# Antibody Fv variants against a Nocardia alpha/beta hydrolase

The covered surface of this Nocardia alpha/beta hydrolase comprised its N-terminal loop and adjoining strand, one face of a helix, and a second strand leading into a proline- and glycine-rich loop. All structures and binding outcomes here were computational predictions, and none was measured.

Target sequence: MTDPATPRPHEPDLHLSIFFHGARLDFAACRTAALHFIQEWHAREHEPVTIVPGPTRGLARLPCERLYLEP

Starting Fv: VH: QVQLVQSGAEVKKPGASVKVSCKAFGYTFTHHIIHWVRQAPGQGLEWVGWISPKDGETNYAQKFQGRVTMTRDTSISTAYMELSRLRSDDTAVYYCARFNNDLLGLDIWGQGTMVTVSS VL: DIQMTQSPSSVSASVGDRVTIACRASESIYNLLNWYQQRPGKAPQLLIYAASYLQSGVPSRFSGSGSGTDFTLTINSLQPEDFATYYCQQTLSDPLTFGGGTKLEIK

Backbone model:
């Protein structure tokens, strides 16, 4: 069910899809970290992050995921 | 077949407690969080909270904090919700539902348990 | 808490009609919006997830759209079995809040 690498095992993982330098990057992140990442990403006026439904198995974790758990 | 089967209807007096059970079939019980949702007669759906069957962690809606306790017994794949100090406005159908992490939604629901609180 | 507002609270329509139900969130929930169908006397059933994806077994006459704060559920060519109450629900954050429901009555 949950990825053992998740920092928040009681939260669902979100599949985040972003465009960065012309490439699509896809990550898994726990809900709290994902939301904080999206807020920071949006604040920098990058293209919107897409939340993609479906399994998150096999996706790399969001880089520095744990840092996004802090306010 | 994947399903959640709940305990039968309960009639309680104000001030009593009720404990509703929710038994899971056809999937690995510890892999999915169980949510509890209630519905008063003729009213909408109200989220009560969730329990993680894996480790027993819980999260309750603020209005139920202090009155609701959710537990589980993994040996029989069963979740429980206990609501104490019942009031007439706790009269409702109580549902358990499985959270599906892939869909981010409640994909399997129990049949509901009617709890009636009357003097 | 994120408030979800549904409109209308009820609608009467004829078999074959197109019906649209609205749901508004008090803050952006991205595409994390589900729709549930509840037939009289039954438990709710997941109908649409992530705003626009149909759950397995749901007829194609159902569709969902929207993102951010404004969402719609559309039923094309209404059938008698679609007589039910429909609820939206956000899954962005706890508490997972539901809209007030829209009761669909067949004329």
């Amino acid at each position: 069910m949950t990825d053992p690498a998740t920092p928040r095992p009681h939260e669902p993982d979100l599949h985040l899809s972003i465009f960065f330098h012309g490439a699509r990057l896809d990550f898994a992140a726990c809900r709290t970290a994902a939301l904080h990442f999206i807020q920071e990403w949006h604040a920098r006026e990058h293209e919107p992050v897409t939340i993609v439904p479906g399994p998150t198995r096999g996706l790399a974790r969001l880089p520095c995921e744990r840092l996004y758990l802090e306010p | 077949q994947v399903q959640l089967v709940q305990s039968g209807a309960e009639v309680k007096k104000p001030g009593a407690s009720v404990k509703v059970s929710c038994k899971a079939f056809g999937y690995t019980f510890t892999h999915h969080i169980i949510h509890w949702v209630r519905q008063a007669p003729g009213q909408g759906l109200e989220w009560v909270g969730w329990i993680s069957p894996k480790d027993g962690e819980t999260n309750y809606a603020q209005k139920f904090q202090g009155r609701v306790t959710m537990t589980r017994d993994t040996s029989i794949s069963t979740a429980y919700m206990e609501l104490s100090r019942l009031r007439s406005d706790d009269t409702a159908v109580y549902y358990c539902a499985r959270f599906n992490n892939d869909l981010l939604g409640l994909d399997i629901w129990g049949q509901g348990t009617m709890v009636t609180v009357s003097s | 808490d994120i408030q979800m507002t549904q409109s209308p609270s009820s609608v009467s329509a004829s078999v074959g009609d197109r019906v649209t139900i609205a749901c508004r969130a008090s803050e952006s929930i991205y595409n994390l919006l589900n729709w549930y169908q509840q037939r009289p006397g039954k438990a709710p059933q997941l109908l649409i997830y992530a705003a626009s994806y149909l759950q397995s077994g749901v007829p194609s006459r159902f569709s969902g759209s929207g993102s951010g704060t404004d969402f719609t559920l559309t039923i094309n060519s209404l059938q008698p079995e679609d007589f039910a109450t429909y609820y939206c629900q956000q899954t962005l954050s706890d508490p997972l809040t539901f809209g007030g429901g829209t009761k669909l009555e067949i004329k």

Antibody residues carry HC or LC for heavy or light chain and are numbered sequentially along each chain; unprefixed residues belong to the target. Initially, HC covered M1, H10, P12, L14, G54 and P55, while LC met the helix at R31, L35 and I38, along with I51 and P53. Each round tested a mutation against the working design, the best variant up to that point.

## The HC loops and the target's loops

In the first round, HC N101W in CDR-H3 ranked far worse. The asparagine had rested against P12, whereas the tryptophan variant could not be placed reliably on the target. The indole was probably too bulky for this spot.

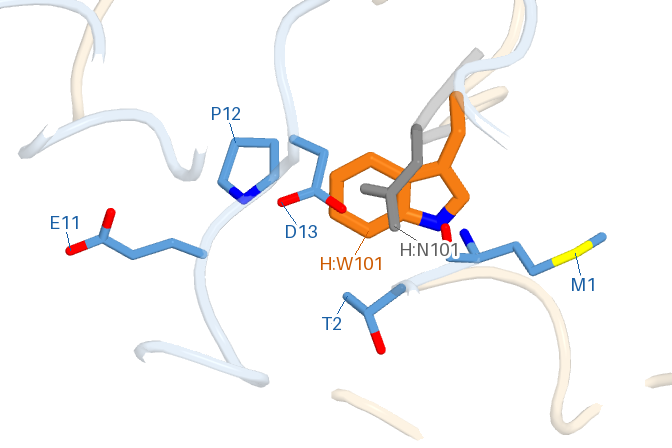
HC N101W is shown near T2, P12 and D13, with the old side chain gray, the new one orange and target residues blue. Here and below, any dashes link polar atoms that lie close in one sampled model; the text follows the consensus of the predictions, so the two can differ.

HC H31M, in CDR-H1, left predicted affinity essentially unchanged. Methionine lay against M1 as histidine had, and the working design kept histidine.

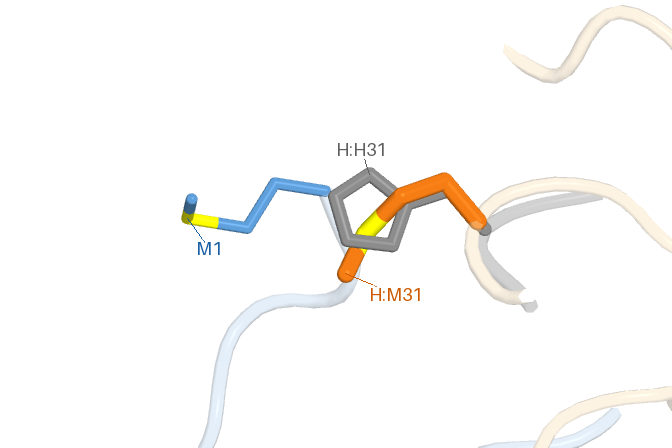
HC H31M is shown beside M1.

HC H31W also ranked about level with the working design. Tryptophan only grazed M1, suggesting that close contact with the target's first residue mattered little.

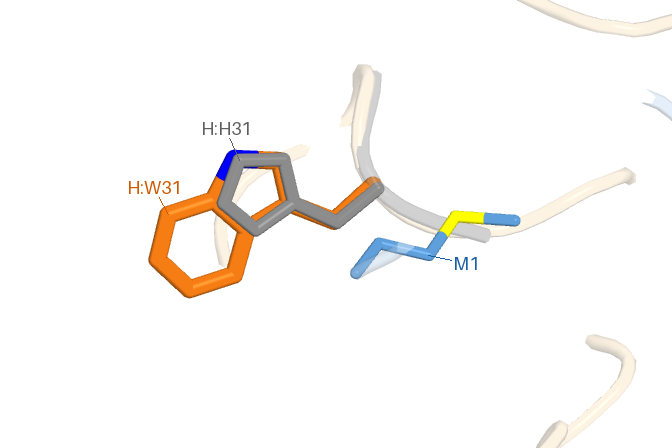
HC H31W appears with M1.

The CDR-H3 mutation HC D102N was expected to reduce affinity. Aspartate had lain against G54 and P55, with a hydrogen bond between its backbone and that of G54. Asparagine has nearly the same shape but no charge, and it gave no dependable binding model.

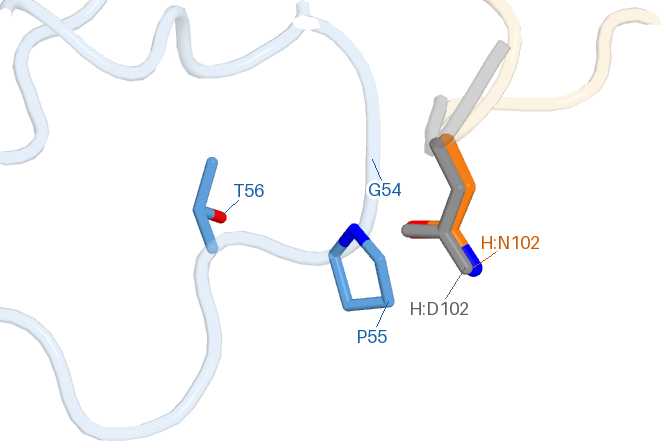
HC D102N is drawn with G54, P55 and T56.

Predicted affinity decreased sharply with HC F99L, in the same loop. Phenylalanine had contacted P12, and with leucine the binding arrangement became uncertain. Aromatic rings pair well with proline, and a smaller, branched side chain may have been a poor substitute.

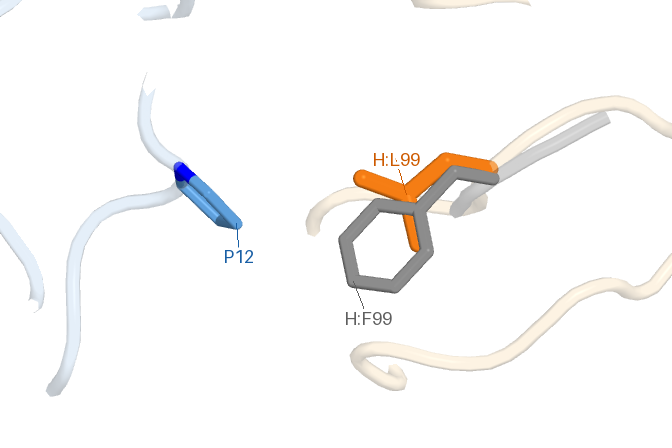
HC F99L is shown next to P12.

HC D102S ranked worse. The contacts with G54 and P55 could not be assessed, as the model was unreliable. Serine and asparagine can both form the backbone hydrogen bond, so their shared decline suggested a role for the carboxylate, perhaps in shaping the loop.

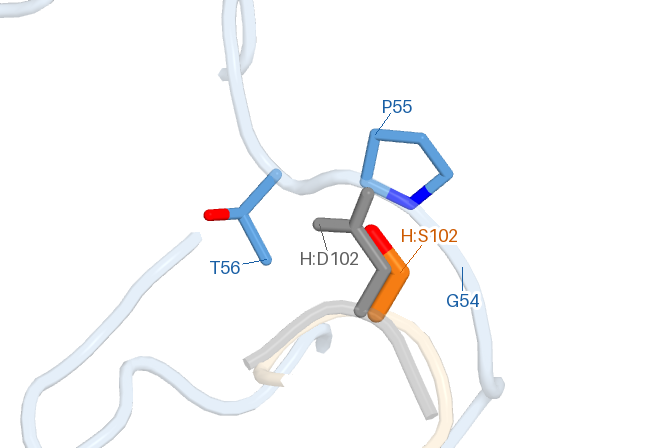
HC D102S appears alongside G54, P55 and T56.

In CDR-H2, HC D55Q was predicted to destabilize the complex. Aspartate had touched H10 and hydrogen-bonded to it, a natural pairing for a carboxylate and an imidazole. The longer, neutral glutamine yielded no trustworthy placement, leaving the cause unclear. The starting Fv remained the working design.

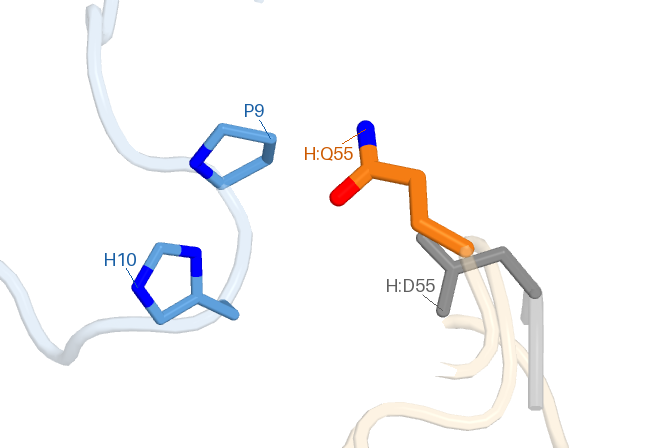
HC D55Q is drawn with P9 and H10.

## LC near R31 and P53

LC L96W, in CDR-L3, ranked better and was carried forward. Both side chains only brushed R31, so that contact did not explain the gain. Elsewhere, HC N101 settled against D13 and hydrogen-bonded to its backbone, while HC L104 lost contact with P12. The larger ring may have acted indirectly by repositioning CDR-H3.

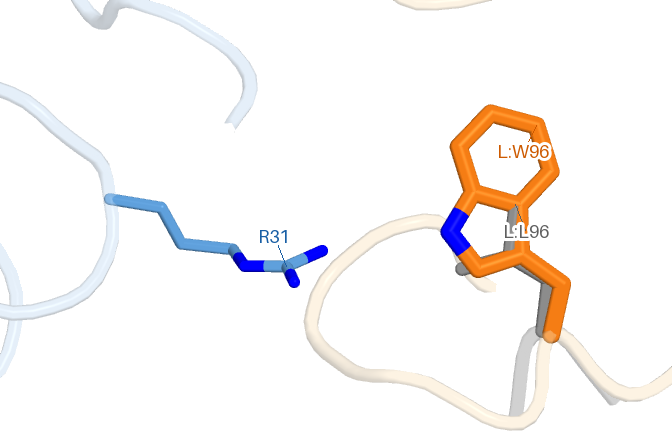
LC L96W is shown with R31.

The framework mutation LC Y49V decreased predicted affinity and was dropped. Valine still met P53, HC L104 joined it there, and LC T91 gained a backbone hydrogen bond to R31. However, HC I33 and HC W50 lost H10, and HC N101 lost its bond to D13. Removing the broad ring seemed to shift the Fv at the expense of these distant contacts.

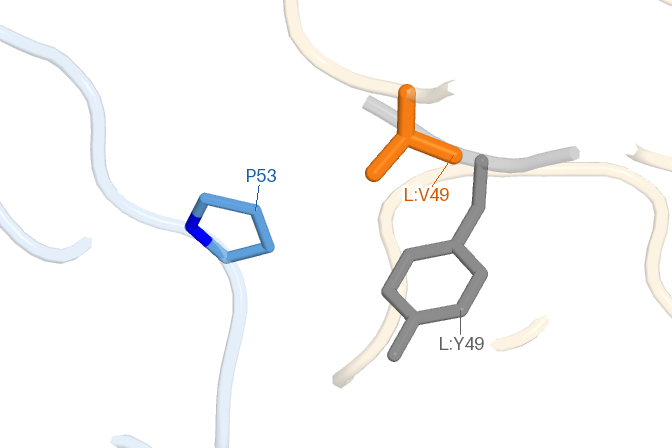
LC Y49V appears beside P53.

## CDR-H2 at H10 and CDR-L3 at the helix

HC S52M ranked far worse. This CDR-H2 serine had made only glancing contact with H10, and the methionine variant had no well-defined binding mode. There was probably too little room for a long side chain among the residues surrounding H10.

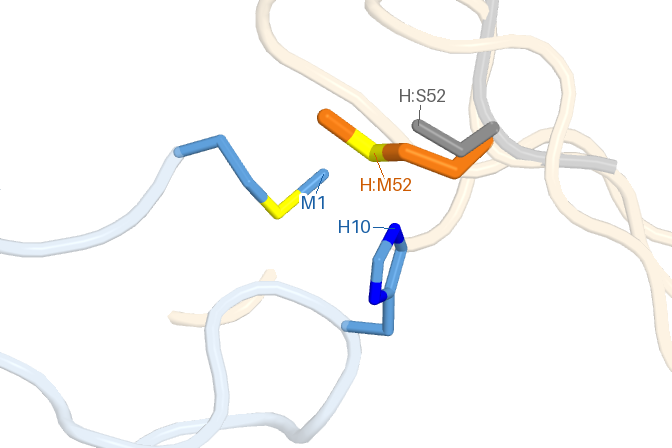
HC S52M is drawn with M1 and H10.

In CDR-L3, LC L92F was expected to reduce affinity greatly. Leucine had leaned on L35 while its backbone hydrogen-bonded to R31. With phenylalanine the complex could not be modelled with confidence, possibly because the rigid ring crowded the helix.

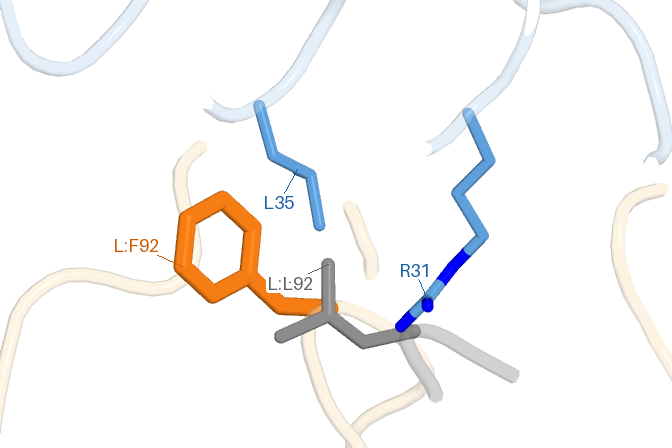
LC L92F is shown near R31 and L35.

Predicted affinity increased with the CDR-H2 charge reversal HC E57K, which joined the working design. Lysine lay against H10 as glutamate had, and LC T91 gained a backbone hydrogen bond to R31. A positive charge may have better suited a segment bearing the acidic E11 and D13, although no new salt bridge appeared.

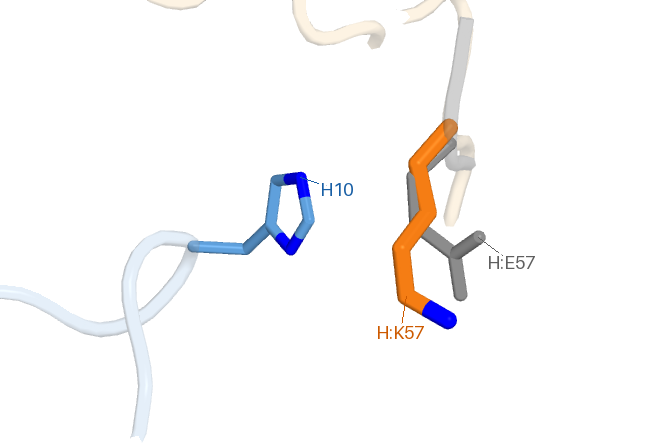
HC E57K appears next to H10.

LC T91I, in CDR-L3, ranked far better and was kept. The backbone hydrogen bond to R31 persisted and no contact was added, so the contacts did not account for the improvement. Isoleucine retains threonine's branching but is larger and nonpolar, and it may have firmed up packing within the antibody.

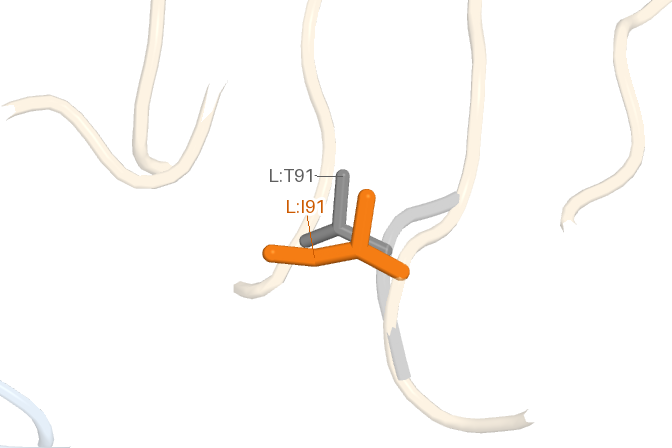
LC T91I is shown with no target residue close enough to be drawn.

## The helix face and the H10 site

In CDR-L1, LC Y30P was predicted to destabilize the complex severely. Tyrosine had spanned L35, I38 and I51, whereas proline reached only I38. LC N31 picked up contact with I51, and HC H31 lost M1. Poorer coverage of this hydrophobic patch was the likely cause, perhaps compounded by proline's constraint on the backbone.

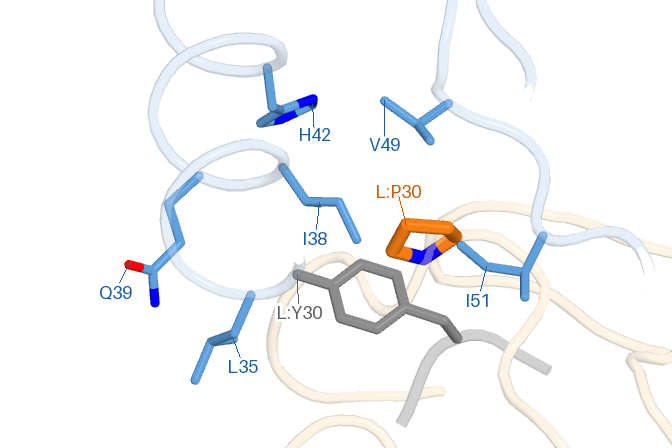
LC Y30P is drawn with target residues including L35, I38 and I51.

HC D55E made no appreciable difference to the ranking. Glutamate preserved the hydrogen bond to H10 but no longer nestled against it. Aspartate stayed in the working design.

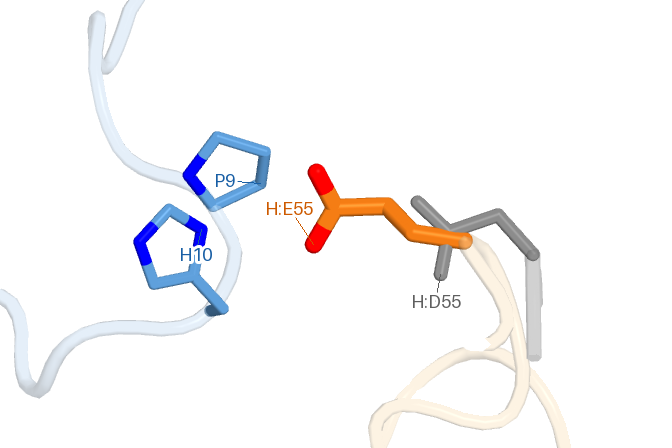
HC D55E appears with P9 and H10.

Predicted affinity also held steady with HC D55T, which was not adopted. Threonine touched H10 without the hydrogen bond, and LC W96 gained contact with P12. Neither the charge nor that bond therefore seemed essential here. Glutamine had been tested in an earlier working design, so its penalty may have depended on that background.

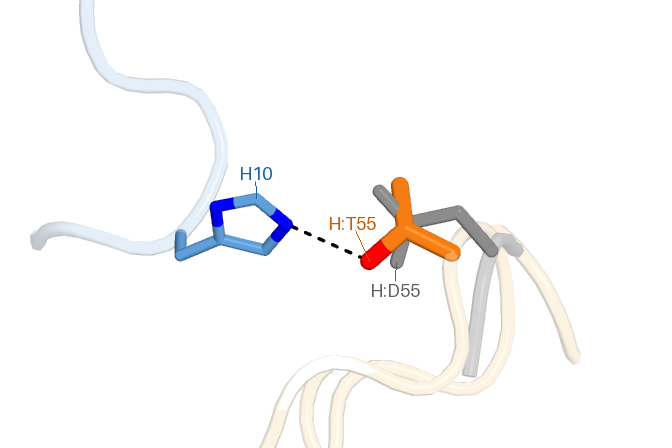
HC D55T is shown beside H10.

LC L92A was expected to enhance affinity and was retained. Alanine only skimmed R31 and L35, giving up leucine's backbone hydrogen bond and close packing, while LC L32 came into contact with L35. Together with the phenylalanine result, this suggested that a small side chain let the neighbouring CDR-L1 sit better against the helix.

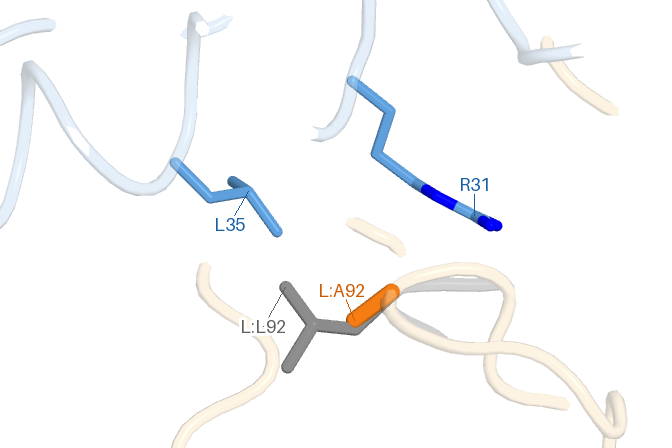
LC L92A is drawn with R31 and L35.

## The whole interface

The best design combined HC E57K with LC T91I, LC L92A and LC L96W. It ranked far better than the starting Fv, and its interface was predicted with confidence.

Final Fv: VH: QVQLVQSGAEVKKPGASVKVSCKAFGYTFTHHIIHWVRQAPGQGLEWVGWISPKDGKTNYAQKFQGRVTMTRDTSISTAYMELSRLRSDDTAVYYCARFNNDLLGLDIWGQGTMVTVSS VL: DIQMTQSPSSVSASVGDRVTIACRASESIYNLLNWYQQRPGKAPQLLIYAASYLQSGVPSRFSGSGSGTDFTLTINSLQPEDFATYYCQQIASDPWTFGGGTKLEIK

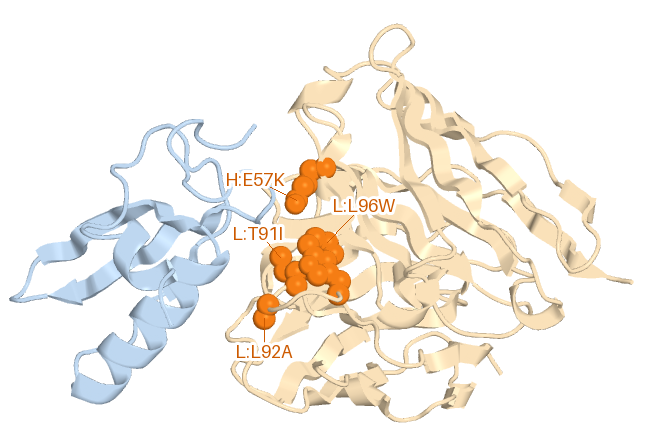
The final complex is shown with the target pale blue, the binder pale orange and side chains that differ from the start as orange spheres.

On the HC side, the predictions favored surrounding H10 with HC I33, HC W50, HC D55 and HC K57, with lysine preferred to glutamate at HC position 57. Glutamate and threonine were tolerated at HC position 55, and HC position 31 was permissive. CDR-H3 did best with aromatic HC F99 on P12, compact, polar HC N101 at D13, and acidic HC D102 beside G54 and P55.

On the LC side, the predictions favored broad aromatic cover from LC Y30 over L35, I38 and I51, and from LC Y49 over P53. R31 was held by a salt bridge from LC D94, which was never varied, and by the backbone of LC I91. The preferred CDR-L3 had a branched hydrophobic residue at position 91, a small one at 92 and a large aromatic at 96, all apparently acting indirectly.

The models argued against added bulk at HC positions 52 and 101 or LC position 92, glutamine at HC position 55, neutral replacements for HC D102, and removing the rings of HC F99, LC Y30 or LC Y49.